# A nanobody against a DUF1659 protein

The surface covered by this nanobody combined one face of a helix, neighbouring strands and nearby loops. It belonged to a DUF1659 domain-containing protein from Anaerovibrio lipolyticus. All structures and binding changes here came from computation, and none was measured.

Target sequence: MVNRTVVSSALKFGFETEEEKNGQPVIETKTISNMNGLASDEDFQAVAGEIAPLYNKIPDIVYRVDTVALEAA

Starting nanobody: QVQLVESGGGVVQAGGSLRLSCAASGSTDNITRMAWYRQAPGNVRRLVAAILPVVGMTNYEDSVRGRFTISRDNAENTVSLQMNSLKPEDTAIYYCNVKAPPEGTIDLERSWGQGTQVTVSS

Predicted structure:
Amino acid sequence: MVNRTVVSSALKFGFETEEEKNGQPVIETKTISNMNGLASDEDFQAVAGEIAPLYNKIPDIVYRVDTVALEAA
Amino acid sequence: QVQLVESGGGVVQAGGSLRLSCAASGSTDNITRMAWYRQAPGNVRRLVAAILPVVGMTNYEDSVRGRFTISRDNAENTVSLQMNSLKPEDTAIYYCNVKAPPEGTIDLERSWGQGTQVTVSS
Repeated sequence: MVNRTVVSSALKFGFETEEEKNGQPVIETKTISNMNGLASDEDFQAVAGEIAPLYNKIPDIVYRVDTVALEAA
Repeated sequence: QVQLVESGGGVVQAGGSLRLSCAASGSTDNITRMAWYRQAPGNVRRLVAAILPVVGMTNYEDSVRGRFTISRDNAENTVSLQMNSLKPEDTAIYYCNVKAPPEGTIDLERSWGQGTQVTVSS
């Protein structure tokens, strides 16, 4: 039996920069740490809608990032 | 792959209006940002308007703010640009653009339409 525990959760905003590495645009991220890992994706979306306008530039992508611990029985 | 088909370009008198449309097809589930760019003769391609659908956020080039409106039709994966109060300096080829990450990555791939000509005569 394997159990999953969300140990951290974050909201990230990705912004393309003018720089390239290996022919790909470099993405800069801004991270809101310590999000509630039990909150719904809709709650994350609502928070993103409040925060995104505070940046100087429109984000190109918004992520939810959860870190989960796996425990063997 | 995302394929983009633009329509709605043409010739219009100064002060007139046009509505550009861009239909996205193919692997459209991951599209994160949709935009219109334009390129006038002898100039670089420049952003006109962008929309970030997940939060309903839009952005406009200063010279078009208040005259142009970008919008998205969620059901058809269509992005539109309503252009009002058109001026001769708005004459350009208009390109639809979308950004989408490949599955399992944070990289952003860009897809472009072939462009549609808008000509505003005085």

Numbering ran sequentially along each chain, without an antibody scheme. Of the binder's three recognition loops, CDR1 met the target's Asp60 and Ile61, CDR2 covered the helix and the loop after it, and CDR3 lay across the strands. Each candidate was built on the best design so far, the template, and compared with it.

## The strand surface and its rim

We began in CDR3, where arginine in place of Pro102 was predicted to strengthen binding. Proline had made no steady contact, and arginine only grazed the target's Gln24. A long polar side chain may have suited this rim, though so faint a contact explained little. This candidate became the template.

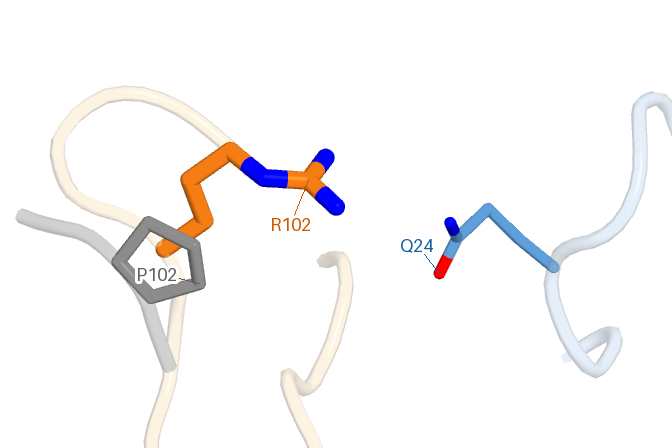
Arginine (new, orange) in place of Pro102 (old, gray), with the target's Gln24 (blue). Here and below, any dashes link polar atoms that lie close in one sampled model; only those that persist from model to model count as bonds in the text.

Next came leucine in place of Ile106 and phenylalanine in place of Leu108. The verdict was a predicted loss. Position 106 kept its packing and backbone hydrogen bond with the target's Tyr63. Position 108 still lay against the target's Glu16, Ile27 and Asp60 but lost Ile61, suggesting that a flat ring fitted less well than leucine. Neither substitution was kept.

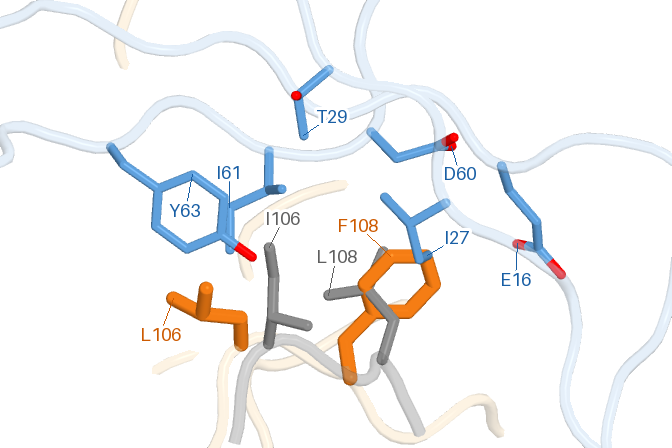
Leucine in place of Ile106 and phenylalanine in place of Leu108, with the target's Glu16, Ile27, Asp60, Ile61 and Tyr63.

Put simply, valine in place of Thr32 made the modelled binding far weaker. This CDR1 threonine had hydrogen-bonded to the backbone of the target's Asp60 and rested against Ile61; with valine, the binder could not be placed reliably. Valine has nearly the same shape but no hydroxyl, so the missing bond was the likely cause. Threonine stayed.

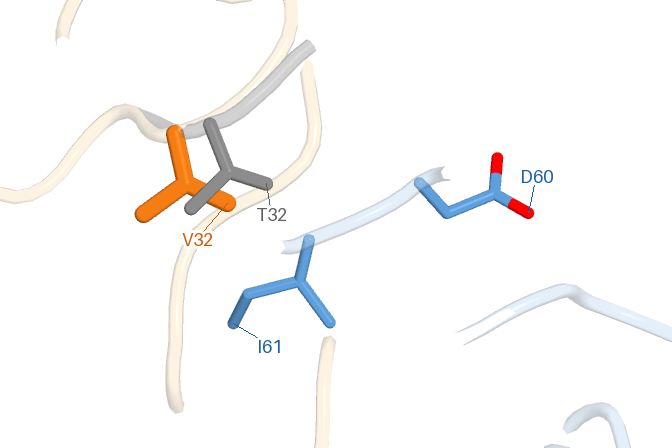
Valine in place of Thr32, with the target's Asp60 and Ile61.

Back in CDR3, proline in place of Glu103 and glutamine in place of Asp107 strengthened predicted binding. Position 103 had no steady contact before or after, while position 107 went from brushing the target's Ile27 to brushing Gln24 and Pro25 too. Removing negative charge or stiffening the loop may have helped. Both entered the template.

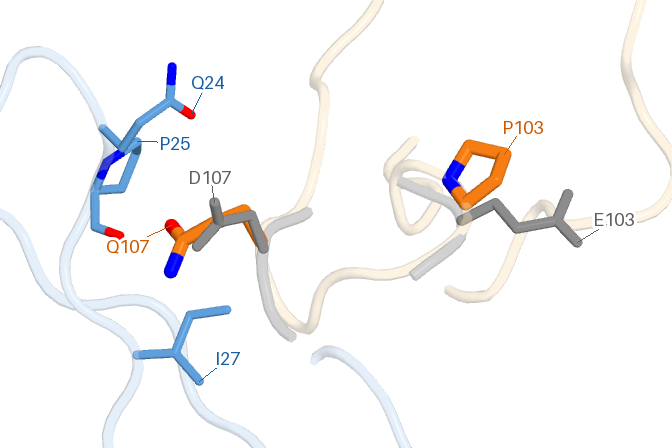
Proline in place of Glu103 and glutamine in place of Asp107, with the target's Gln24, Pro25 and Ile27.

## The helix and the approach to the target's Asp60

For valine in place of Arg33 with threonine in place of Val55, the verdict was a large predicted loss. Arg33 had formed a salt bridge with the target's Asp60, and Val55 had covered Ala48 and Gly49 on the target's helix. No dependable complex emerged, perhaps because valine could not pair with the acid. The template stood.

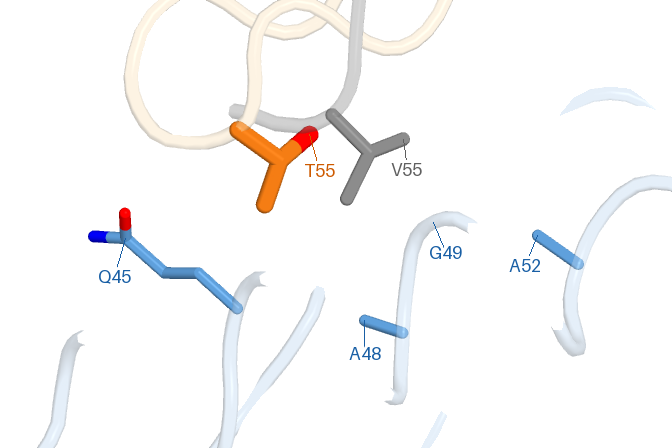
Threonine in place of Val55, with the target's Gln45, Ala48, Gly49 and Ala52.

With threonine in place of Met57 and arginine in place of Ile106, the binder was expected to stick less tightly. Methionine had spanned the target's Ala52, Pro53, Ile58 and Pro59; threonine reached only Pro53. Arginine gave up isoleucine's packing and backbone bond with the target's Tyr63, merely skimming it and Ile27. Together these losses apparently outweighed new packing between the binder's Val54 and the target's Gln45, and the candidate was dropped.

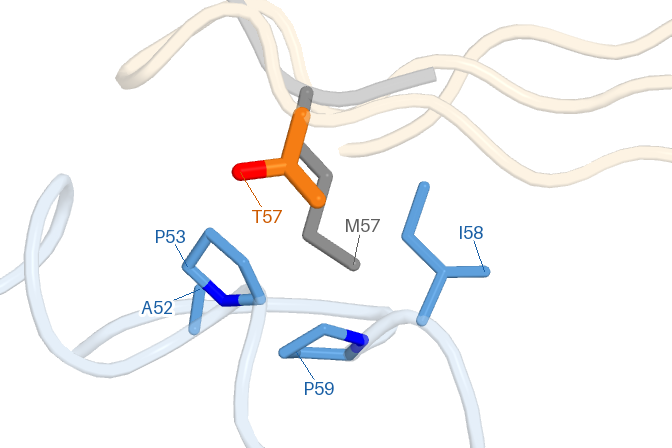
Threonine in place of Met57, with the target's Ala52, Pro53, Ile58 and Pro59.

Across CDR1 and CDR2, tyrosine in place of Arg33 and methionine in place of Leu52 weakened computed binding. Methionine extended leucine's coverage of the target's Ile58 and Pro59 through to Val62. The binder also gained helix contacts, though its Ala50 left the target's Ile58. Tyrosine only brushed Asp60 and its neighbours on the target, so the added packing seemingly could not replace the salt bridge. The template was unchanged.

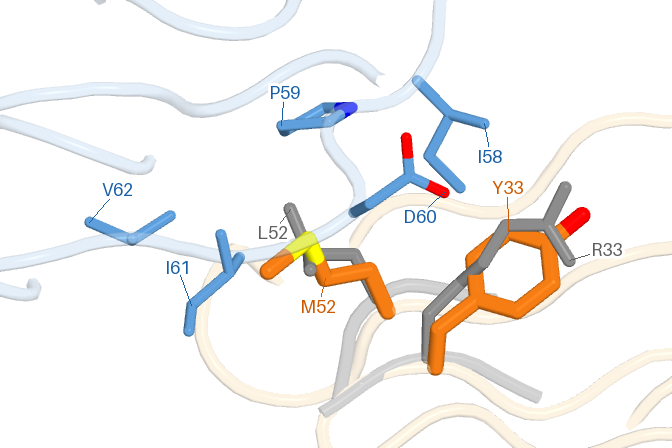
Tyrosine in place of Arg33 and methionine in place of Leu52, with the target's Ile58 through Val62.

Next came methionine in place of Val55 and phenylalanine in place of Leu108. The verdict was a large computed loss, and neither was kept. Valine had sat on the target's Ala48 and Gly49, and leucine on its strands. The larger side chains may have crowded both sites, but the new complex was too uncertain to show this.

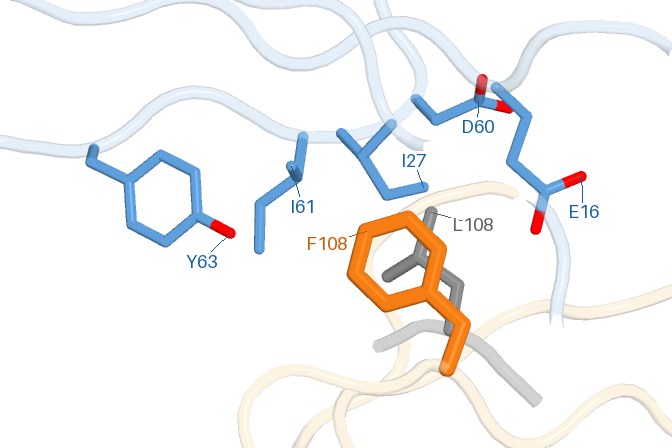
Phenylalanine in place of Leu108, with the target's Glu16, Ile27, Asp60, Ile61 and Tyr63.

Put simply, threonine in place of Met57 and alanine in place of Pro101 made the predicted grip tighter. Threonine kept the target's Ala52 and Pro53 but released Ile58 and Pro59, and alanine hardly reached the target's Ile61, where proline had rested. The binder's Ile106 also lost its backbone bond. However, its Leu52 gained the target's Val62 and its Val55 gained the target's Gln45, so CDR2 may have settled more favorably. Both substitutions were carried forward.

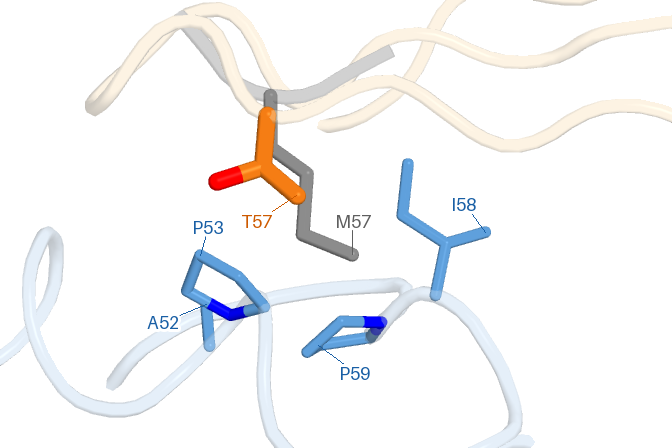
Threonine in place of Met57, with the target's Ala52, Pro53, Ile58 and Pro59.

In the binder, methionine in place of Arg33 and isoleucine in place of Thr58 greatly weakened modelled binding. Methionine barely reached the target's Asp60, binder position 58 lost its faint touch on the target's Ile58, and the binder's Thr57 came off the helix. Length without charge seemed a poor replacement for arginine, though either substitution could have contributed. Both were discarded.

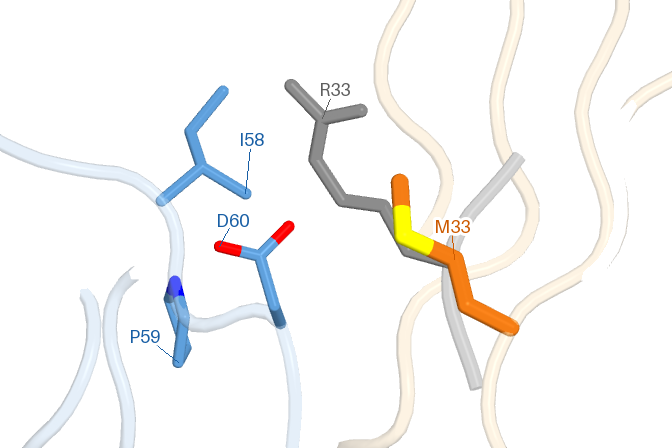
Methionine in place of Arg33, with the target's Ile58, Pro59 and Asp60.

## The acidic patch and its surroundings

For aspartate in place of Glu109, the computed verdict was neutral. Neither acid made steady contact with the target, so shortening this CDR3 side chain presumably changed little at the interface. The template kept glutamate.

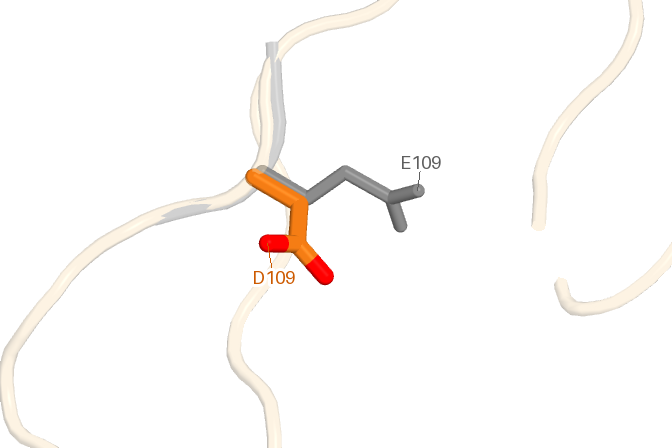
Aspartate in place of Glu109, with no target residue near enough to draw.

With proline in place of Leu52 and tyrosine in place of Lys99, the binder was expected to hold far less tightly. Leucine had covered the target's Ile58, Pro59 and Val62, while lysine had formed salt bridges with its Glu16 and Asp60. The candidate had no trustworthy placement and was set aside. Proline's backbone constraint, the lost positive charge or both could have been responsible.

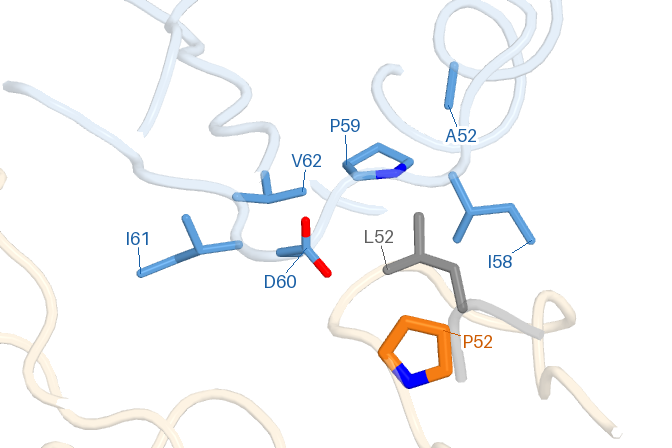
Proline in place of Leu52, with the target's Ala52 and Ile58 through Val62.

In CDR1, asparagine in place of Thr32 and glutamine in place of Arg33 weakened predicted binding. Asparagine stayed against the target's Ile61 but lost the bond to Asp60's backbone. Glutamine traded the salt bridge for hydrogen bonds to the target's Asp60 and Pro59 backbone, and packing shifted in both other loops. These neutral bonds apparently fell short of the original arrangement, which was retained.

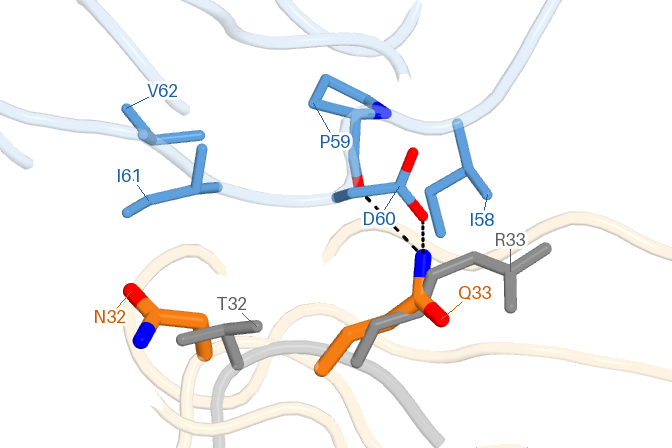
Asparagine in place of Thr32 and glutamine in place of Arg33, with the target's Ile58 through Val62.

## Across the helix and strands

Then came arginine in place of Val55 and threonine in place of Gln107. The verdict was a large predicted loss. Valine had lain on the target's Gln45, Ala48 and Gly49, and glutamine by now rested on its Gln24. A long, charged side chain may have been hard to fit against the helix, but the new contacts could not be modelled reliably. The template stood.

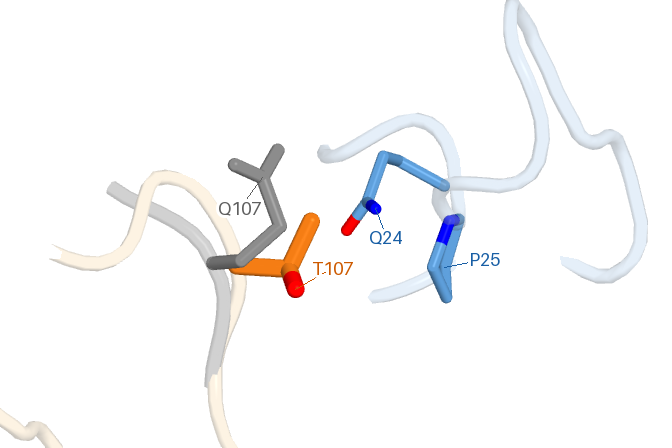
Threonine in place of Gln107, laid onto the template's pose, with the target's Gln24 and Pro25.

Put simply, threonine in place of Val55 and histidine in place of Arg110 made the computed binding tighter. Threonine kept the target's Ala48 and Gly49 while releasing Gln45, and histidine exchanged a salt bridge with the target's Glu16 for a hydrogen bond. Threonine's valine-like size probably preserved the fit, but the contacts did not explain the gain. Both joined the template.

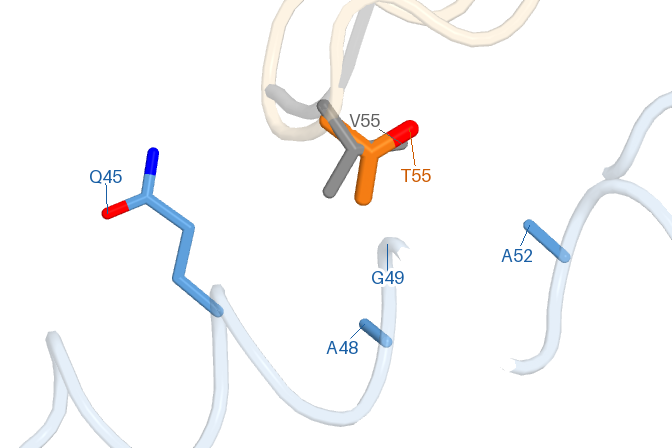
Threonine in place of Val55, with the target's Gln45, Ala48, Gly49 and Ala52.

In CDR1 and CDR3, valine in place of Arg33 and leucine in place of Ala101 sharply weakened predicted binding, leaving no credible complex. Valine could not supply arginine's salt bridge to the target's Asp60, and leucine added bulk where alanine had grazed the target's Ile61. Earlier candidates made the missing charge the likelier cause. Neither was kept.

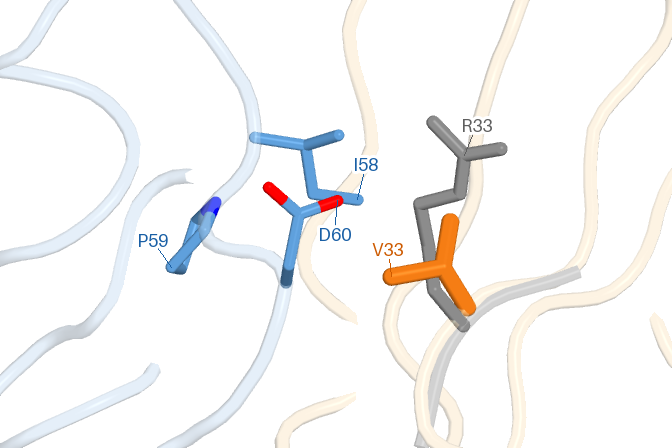
Valine in place of Arg33, with the target's Ile58, Pro59 and Asp60.

For valine in place of the binder's Pro53 with arginine in place of Ile106, the verdict was a predicted gain. Position 53 had no steady contact either way, and arginine skimmed the target's Ile27 and Tyr63, as isoleucine did in this template. The binder's His110 gained packing against the target's Glu16. The loops may have adjusted, but the contacts offered little explanation. Both were carried forward.

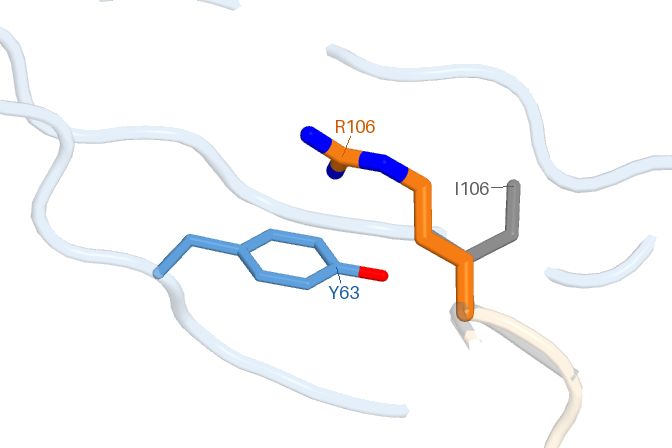
Arginine in place of Ile106, with the target's Tyr63.

With aspartate in place of Thr32 and methionine in place of Thr55, the binder was expected to stick far less tightly. The threonines had met the target's Asp60 and Ile61, and its Ala48 and Gly49, respectively; their replacements yielded no reliable arrangement. Aspartate may have been repelled by Asp60, and methionine may have crowded the helix. Both threonines stayed.

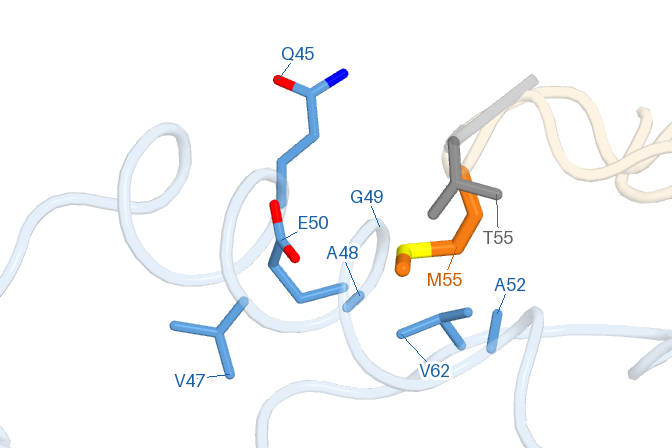
Methionine in place of Thr55, laid onto the template's pose, with target residues including Gln45, Ala48, Gly49 and Ala52.

## The whole interface

The best design was the template that had acquired Val53 and Arg106, on top of Thr55, Thr57, Ala101, Arg102, Pro103, Gln107 and His110. It was predicted to bind far better than the starting nanobody, through a confidently modelled interface.

Final sequence: QVQLVESGGGVVQAGGSLRLSCAASGSTDNITRMAWYRQAPGNVRRLVAAILVVTGTTNYEDSVRGRFTISRDNAENTVSLQMNSLKPEDTAIYYCNVKAARPGTRQLEHSWGQGTQVTVSS

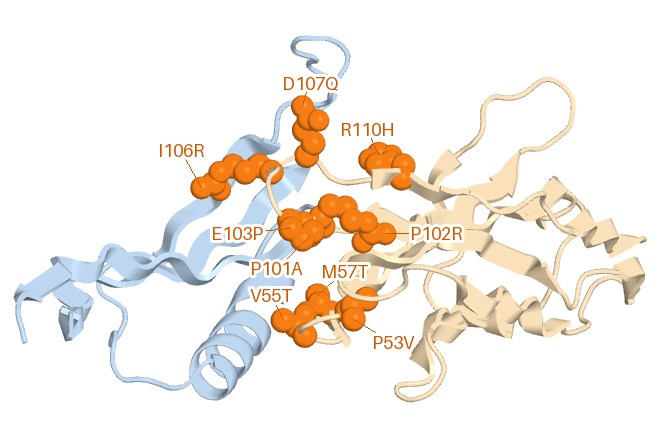
The final complex, with the target pale blue, the binder pale orange and side chains that differ from the start as orange spheres.

So what did this target want? The predictions favored a polar anchor around its Asp60: a hydroxyl from the binder's Thr32 for the backbone, and positive charges from Arg33 and Lys99 for the acid, with Lys99 also reaching the target's Glu16. Only Thr32 was tested alone, although every candidate that replaced Arg33 fared worse.

Around that anchor, they favored aliphatic packing, with the binder's Leu52 on the target's Ile58, Pro59 and Val62, Val54 on the target's Gln45 and Val62, and Leu108 on the target's Glu16, Ile27 and Ile61. Compact side chains suited the helix, where the binder ended with threonines at 55 and 57, and its His110 supplied a hydrogen bond to the target's Glu16. The gains came mostly from paired substitutions around the edges, so individual credit remained uncertain.

The predictions disfavored candidates that lost the binder's hydroxyl at 32 or charge at 33 or 99, and those with proline at 52, a long side chain at 55 or phenylalanine at 108.